A tyrosine flanked by two leucines sits in one helix of our target, a phage tail assembly protein from an Anaerolineales bacterium. Our sequence may cover just one domain of it.

The target reads: MHQEYEFQLPCGFYDELGQLHQFGRMRLATALDEMESLTNAQQQGNLNLLPALLLSRVITQLGPFAGVDGYMLQQLYAADVAYLSDLYLRLNSPENLQLQTTCPQCQVSYQVEVISR

We start from this 75-residue minibinder: NEEERERKFRELRRELEEAFEAFREKSRSESLVSMAASPIDYLMALMRAGDPREFEYAYGAGQRLLRYLRRRAAQ

Predicted starting complex, target first:
């Protein structure tokens, strides 16, 4: 089962050709993603890196890129980073909320409905 | 206007700080706590940068974060 959620950045970024990119895809984090990201941040002695490490694992497409790293995330506008962090929190909420709000037929196109309480 | 934006900024900052502490107290996930903490400084800085478009996006994101934190702290 492959669940990816399309998103649109509020600001976006321009590539070398001047083209604006705002679209991407994010998957759900696994226990492995969270465990390895935490271990990585602890090994670097800085838990403040954890959000970037987590986002870099779960963003599967950002504009023309088939993935992102922490340096790419640092180049985004703060509004875009805040948007991505908010999306992560909503998608990776407690299991019962995700199950109640997820429709397999609708998952491809929506980005804001998943974790409303 | 600029005076209204400053008022919104100060109130949201206060509310986010309060909600984050309550969320941290209840959370079992360091990943979610860290993810929630990460954007607060960036959102506050963006709201103070002086660009109304960036303020509007950052304020909206901050309000969504605030709702999330309050819901999780109340569960």
């Amino acid at each position: 089962m492959h669940q990816e959620y399309e998103f649109q950045l509020p600001c976006g970024f321009y590539d070398e050709l001047g083209q604006l990119h705002q679209f991407g895809r994010m998957r759900l984090a696994t226990a492995l993603d969270e465990m390895e990201s935490l271990t990585n941040a602890q090994q670097q002695g800085n838990l403040n890196l954890l959000p970037a490490l987590l986002l870099s694992r779960v963003i599967t497409q950002l504009g023309p890129f088939a993935g992102v790293d922490g340096y790419m995330l640092q180049q985004l506008y703060a509004a875009d980073v805040a948007y991505l962090s908010d999306l992560y929190l909503r998608l990776n909420s407690p299991e019962n909320l995700q199950l109640q709000t997820t429709c397999p037929q609708c998952q491809v196109s929506y980005q804001v409905e998943v974790i409303s309480r | 206007n600029e005076e209204e934006r400053e008022r919104k900024f100060r109130e949201l900052r206060r509310e986010l700080e309060e909600a984050f502490e309550a969320f941290r107290e209840k959370s079992r996930s360091e990943s979610l706590v860290s993810m929630a903490a990460s954007p607060i400084d960036y959102l506050m800085a963006l709201m103070r940068a002086g660009d109304p478009r960036e303020f509007e996006y950052a304020y909206g994101a901050g309000q969504r974060l605030l709702r999330y934190l309050r819901r999780r702290a109340a569960q």

Every structure and every effect on binding here comes from a computer model, with nothing measured. Each candidate makes replacements in the current lead, the best binder design so far, and is judged against it. The starting design has no reliably modelled position on the target, so we have no contacts to describe for it.

We begin with leucine in place of Glu54, in the binder's third helix. The candidate ranks worse. Trading a charge for a hydrophobic group leaves the placement uncertain, so we have no structural explanation.

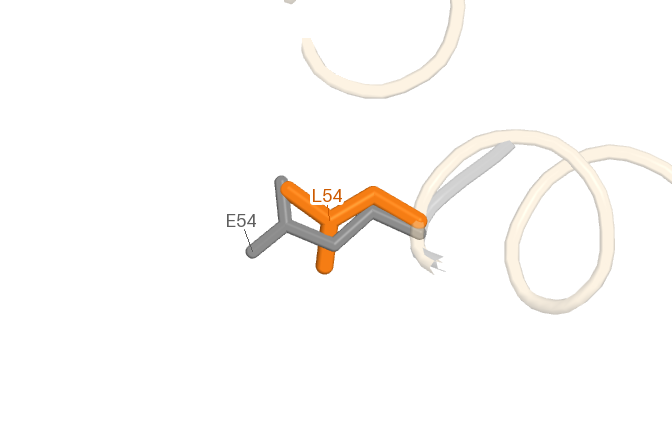
Leucine in place of Glu54, with no target residue near enough to draw; close-ups show old side chains in gray, new ones in orange and target residues in blue. Throughout, dashed lines are the polar contacts of just the one model drawn; a bond that most other predictions lack is treated as absent in the text.

Next, in the second helix, we have glutamine in place of Leu32 and isoleucine in place of Met35. This is a poorer predicted binder, again without a dependable pose, and we cannot separate the two effects.

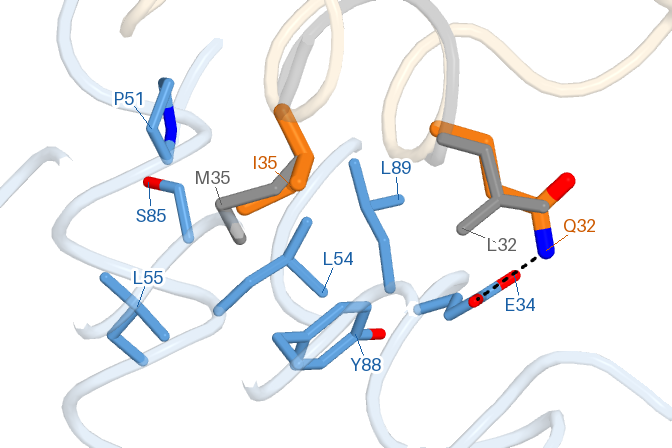
Glutamine in place of Leu32 and isoleucine in place of Met35, with target residues including Leu54, Tyr88 and Leu89.

What about isoleucine in place of Met35 alone? It is predicted to be deleterious. Isoleucine is also hydrophobic, but it branches near the backbone and lacks methionine's flexible reach. That may matter, though we have no trustworthy contacts to check.

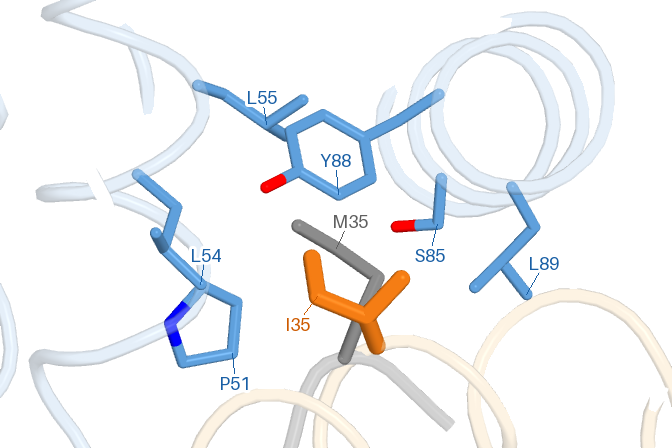
Isoleucine in place of Met35, with the target's Pro51, Leu54, Leu55 and Tyr88.

Now take aspartate in place of Met35, with tryptophan in place of Tyr68 in the third helix. The pair comes out behind in the prediction, and the binder still finds no definite position. Every candidate so far that gives up this methionine has lost ground.

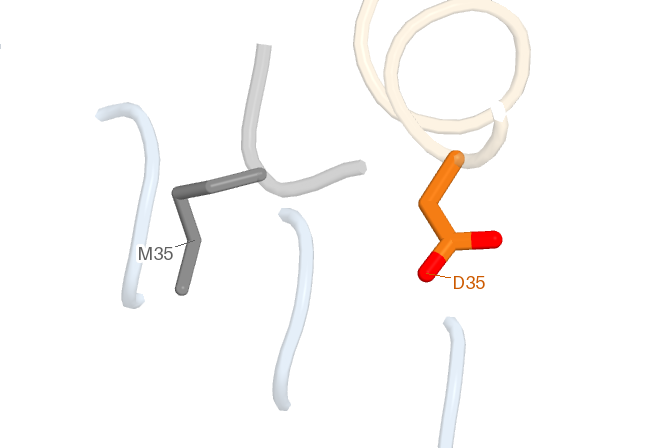
Aspartate in place of Met35, with no target residue within drawing distance.

Then comes tryptophan in place of Leu46, in the second helix. It is computed to be unfavorable. The added hydrophobic bulk brings no convincing complex.

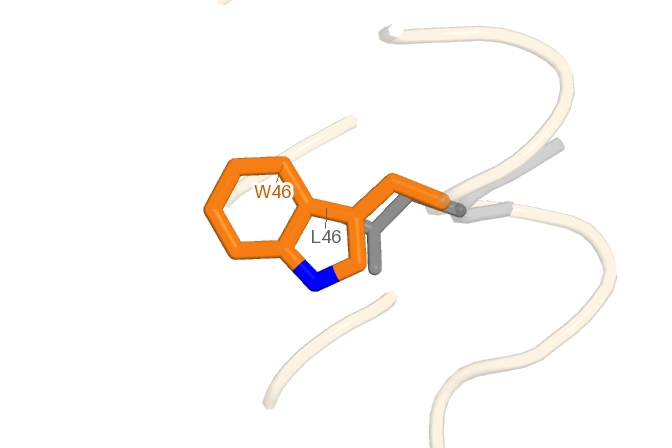
Tryptophan in place of Leu46, with no target residue close enough to show.

Here we combine threonine in place of Ser31, valine in place of Ala36 and tryptophan in place of Tyr68. The result ranks worse. All three side chains grow, but with the pose unresolved we cannot single one out.

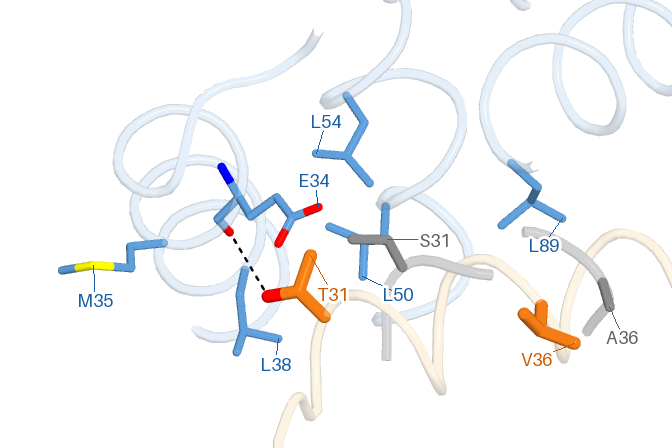
Threonine in place of Ser31 and valine in place of Ala36, with target residues including Glu34, Leu54 and Leu89.

Consider asparagine in place of Glu30 and aspartate in place of Glu54. Together they make a poorer predicted binder. Both shorter residues suit helices less well than glutamate, but no reliable interface emerges to explain the result.

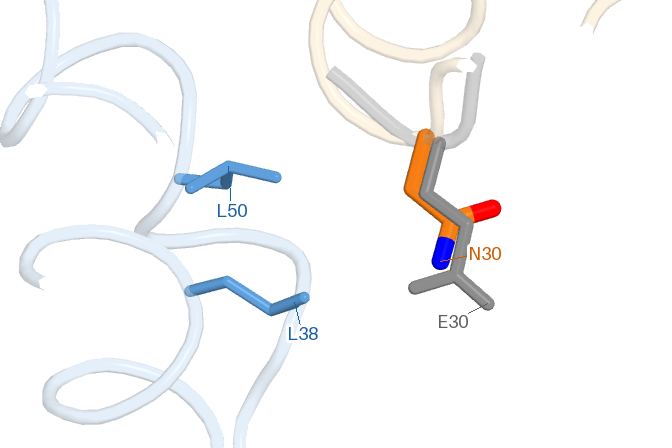
Asparagine in place of Glu30, with the target's Leu38 and Leu50.

We turn to isoleucine in place of Tyr42, in the second helix. This candidate ranks far better and becomes the current lead. The model now places the binder with confidence, with Ile42 resting against the target's Ala78, Val81 and Ala82. These small nonpolar residues plausibly suit a compact aliphatic side chain more than a long ring tipped with a hydroxyl.

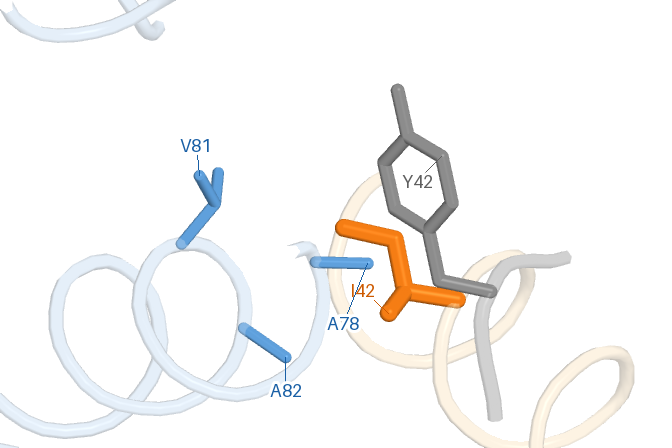
Isoleucine in place of Tyr42, with the target's Ala78, Val81 and Ala82.

With Ile42 kept, we try glycine in place of Ser31, which lies against the target's Glu34. The replacement is predicted to be strongly deleterious, and the defined pose disappears. Glycine removes the side chain and loosens a helical backbone, and either effect could be responsible.

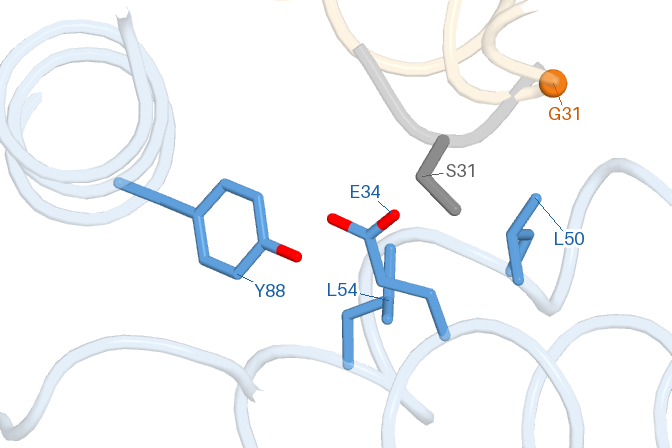
Glycine in place of Ser31, with the target's Glu34, Leu50, Leu54 and Tyr88.

The next candidate has alanine in place of Ser34, tryptophan in place of Tyr57 and serine in place of Arg71. Going in, the binder's Ser34 touches the target's Leu50 and Pro51, its Tyr57 touches target Pro10, and its Arg71 forms a salt bridge with target Glu95. The trio comes out ahead in the prediction, and all three carry forward.

Ala34 keeps the same nonpolar neighbors, which may prefer it without a hydroxyl. The larger ring of Trp57 reaches the target's Ala79 as well as Pro10. Ser71 trades the salt bridge for a hydrogen bond to target Asn96, and the binder's Leu32 picks up target Tyr88. Broader hydrophobic packing is a reasonable explanation, but no one replacement can claim the credit.

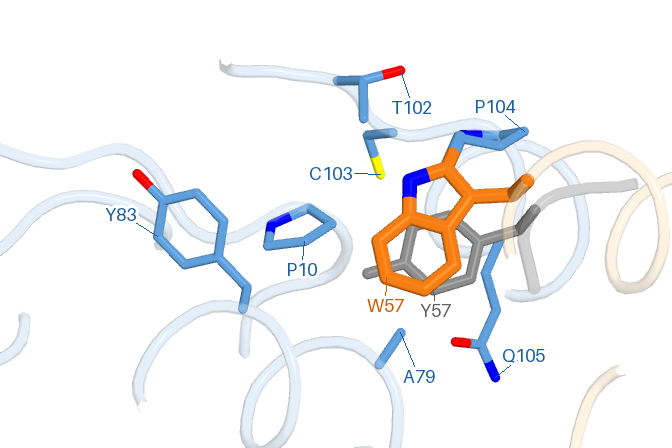
Tryptophan in place of Tyr57, with target residues including Pro10, Ala79 and Tyr83.

Now we have valine in place of Ala36, which meets the target's Leu89, and methionine in place of Leu46, which meets the target's Ala79. This is a much poorer predicted binder, and it no longer settles on the target. Valine may crowd a space sized for alanine, or methionine may fit less snugly than leucine.

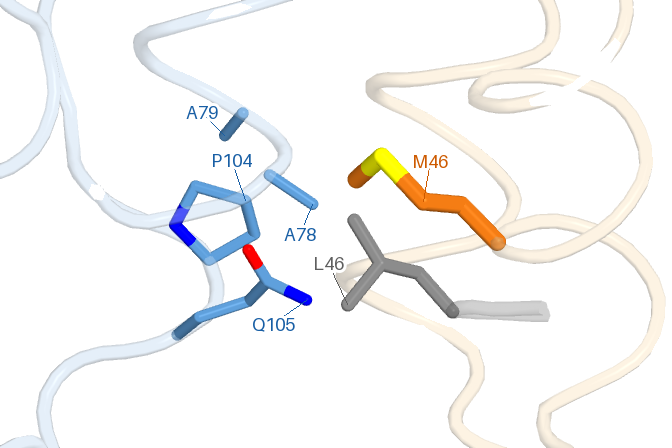
Methionine in place of Leu46, with the target's Ala78, Ala79, Pro104 and Gln105.

In the third helix, take glutamate in place of Arg53, tyrosine in place of Leu65 and tryptophan in place of Tyr68. Arg53 has no consistent partner, and Leu65 only grazes the target's Asp86, Leu89 and Arg90. Tyr68 leans on the target's Leu89 and Ser93 and hydrogen-bonds to that serine. The combination is computed to be highly unfavorable, leaving no credible pose. Two bulkier rings might crowd this patch, although the charge reversal could also contribute.

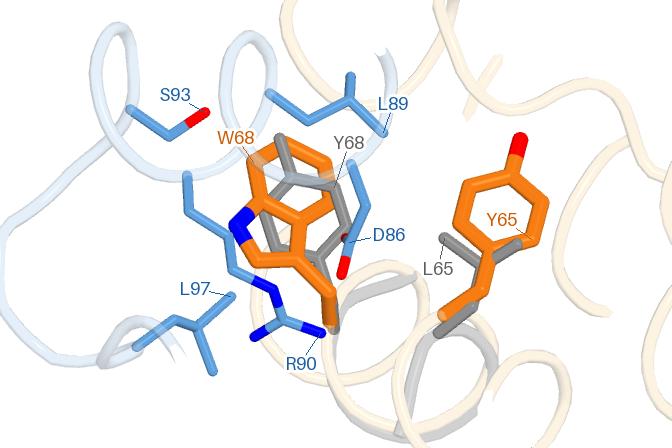
Tyrosine in place of Leu65 and tryptophan in place of Tyr68, with target residues including Leu89, Arg90 and Ser93.

Aspartate in place of Glu54 now appears alone, at a position with no lasting target contact. The candidate ranks worse. The aspartate has no regular partner either, yet the binder's Leu32 loses its hold on target Tyr88. Any effect seems indirect, and the local contacts do not account for it.

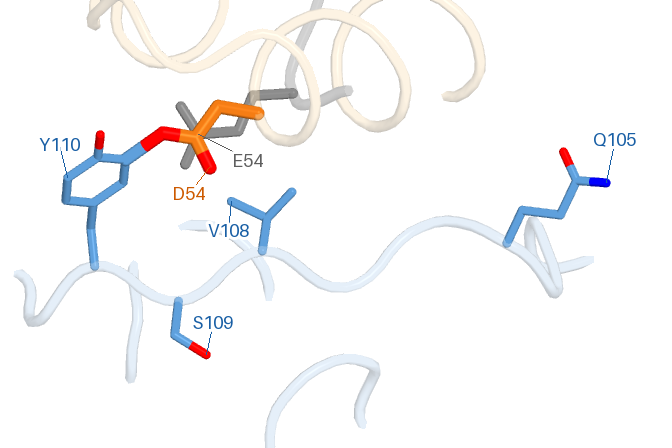
Aspartate in place of Glu54, with the target's Gln105, Val108, Ser109 and Tyr110.

Next are asparagine in place of Ser31, leucine in place of Trp57 and glutamine in place of Tyr68. In the current lead, Ser31 contacts the target's Glu34 and Leu54, Trp57 covers its Pro10 and Ala79, and Tyr68 engages its Leu89 and Ser93. This set falls far behind in the prediction, and the placement becomes uncertain. Removing two aromatic rings probably costs packing surface, but the asparagine may share the blame.

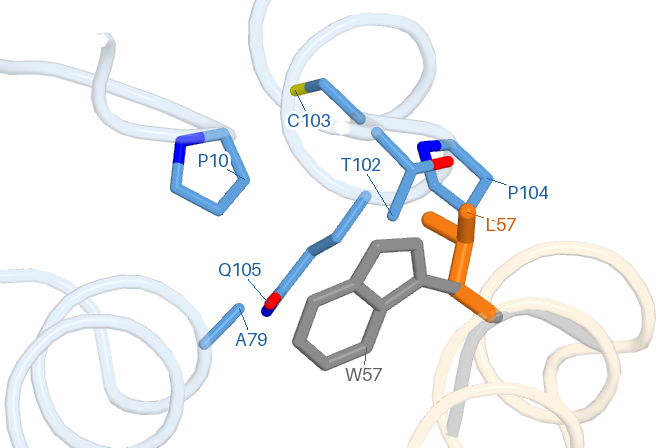
Leucine in place of Trp57, with target residues including Pro10, Ala79 and Pro104.

We move to isoleucine in place of Leu32 and serine in place of Arg72. Leu32 sits against the target's Tyr88 and Leu89, while Arg72 just brushes its Pro94. The pair is predicted to be deleterious. Ser72 gains a hydrogen bond to target Glu95, but Ile32 keeps only Leu89. Leucine's shape may be what reaches the tyrosine, though neither replacement is tested alone.

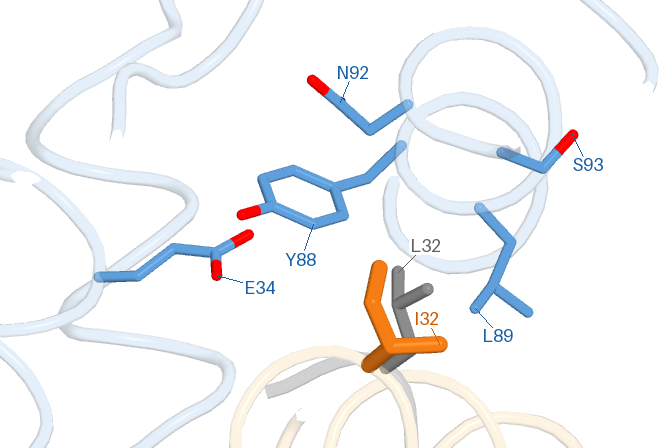
Isoleucine in place of Leu32, with target residues including Tyr88, Leu89 and Asn92.

Now consider leucine in place of Pro39, which touches the target's Ala82 and Ser85, and arginine in place of Ser71, which hydrogen-bonds to the target's Asn96. The candidate is a far better predicted binder and takes over as the current lead. Leu39 keeps both neighbors and adds target Asp86. Elsewhere, the binder's Leu46 gains target Ala78 and its Trp57 gains target Ala82. The restored Arg71 has no stable partner. Leucine offers more reach than proline and a backbone better suited to a helix, so it may seat the binder more closely, but we cannot separate it from the arginine.

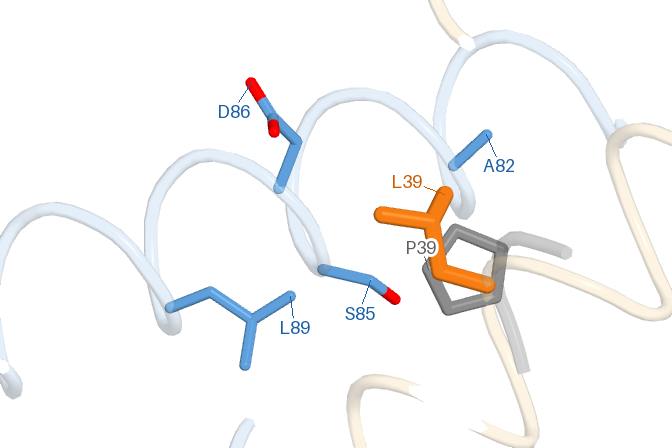
Leucine in place of Pro39, with the target's Ala82, Ser85, Asp86 and Leu89.

That is the best design of the run. It carries Ala34, Leu39, Ile42 and Trp57, ranks far better than the start, and has a confidently predicted interface.

Its sequence is: NEEERERKFRELRRELEEAFEAFREKSRSESLVAMAASLIDILMALMRAGDPREFEWAYGAGQRLLRYLRRRAAQ

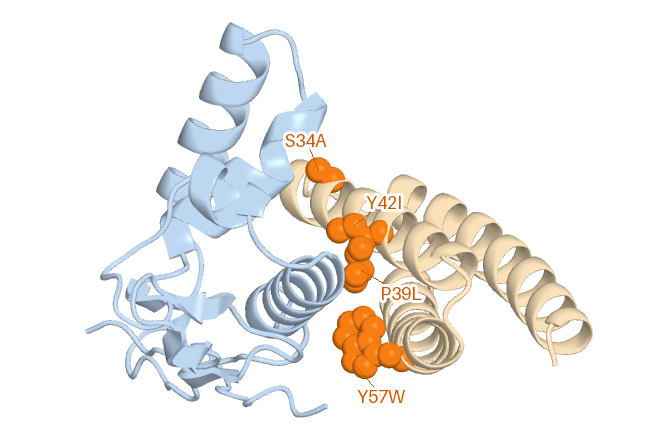
The whole final complex, with the target in pale blue, the binder in pale orange and side chains that differ from the start as orange spheres.

So what does this target want? The predictions favor a largely nonpolar face on the binder's second helix. They favor compact isoleucine at position 42, against the target's Ala78, Val81 and Ala82, the one gain traced to a single replacement. Leucines at 32, 39 and 46 line the same target helix, from Tyr88 back to Ala78. Flexible Met35 spans the target's Pro51, Leu54, Leu55, Ser85, Tyr88 and Leu89, with small residues around it: Ser31, Ala34 and Ala36.

On the binder's third helix, the predictions favor aromatic rings, with Trp57 over the target's Pro10, Ala79 and Ala82, and Tyr68 against its Leu89 and Ser93. At the edge, the binder's Arg72 and Gln75 hydrogen-bond to target Ser93 and Glu95, respectively, though the best design does without the earlier salt bridge.

The predictions argue against tyrosine at binder position 42, glycine at 31 and aspartate at 54. More tentatively, since the evidence comes from combined replacements or uncertain poses, they discourage enlarging Ala36 or exchanging Leu32, Met35, Leu46 or Tyr68, even for a close chemical relative.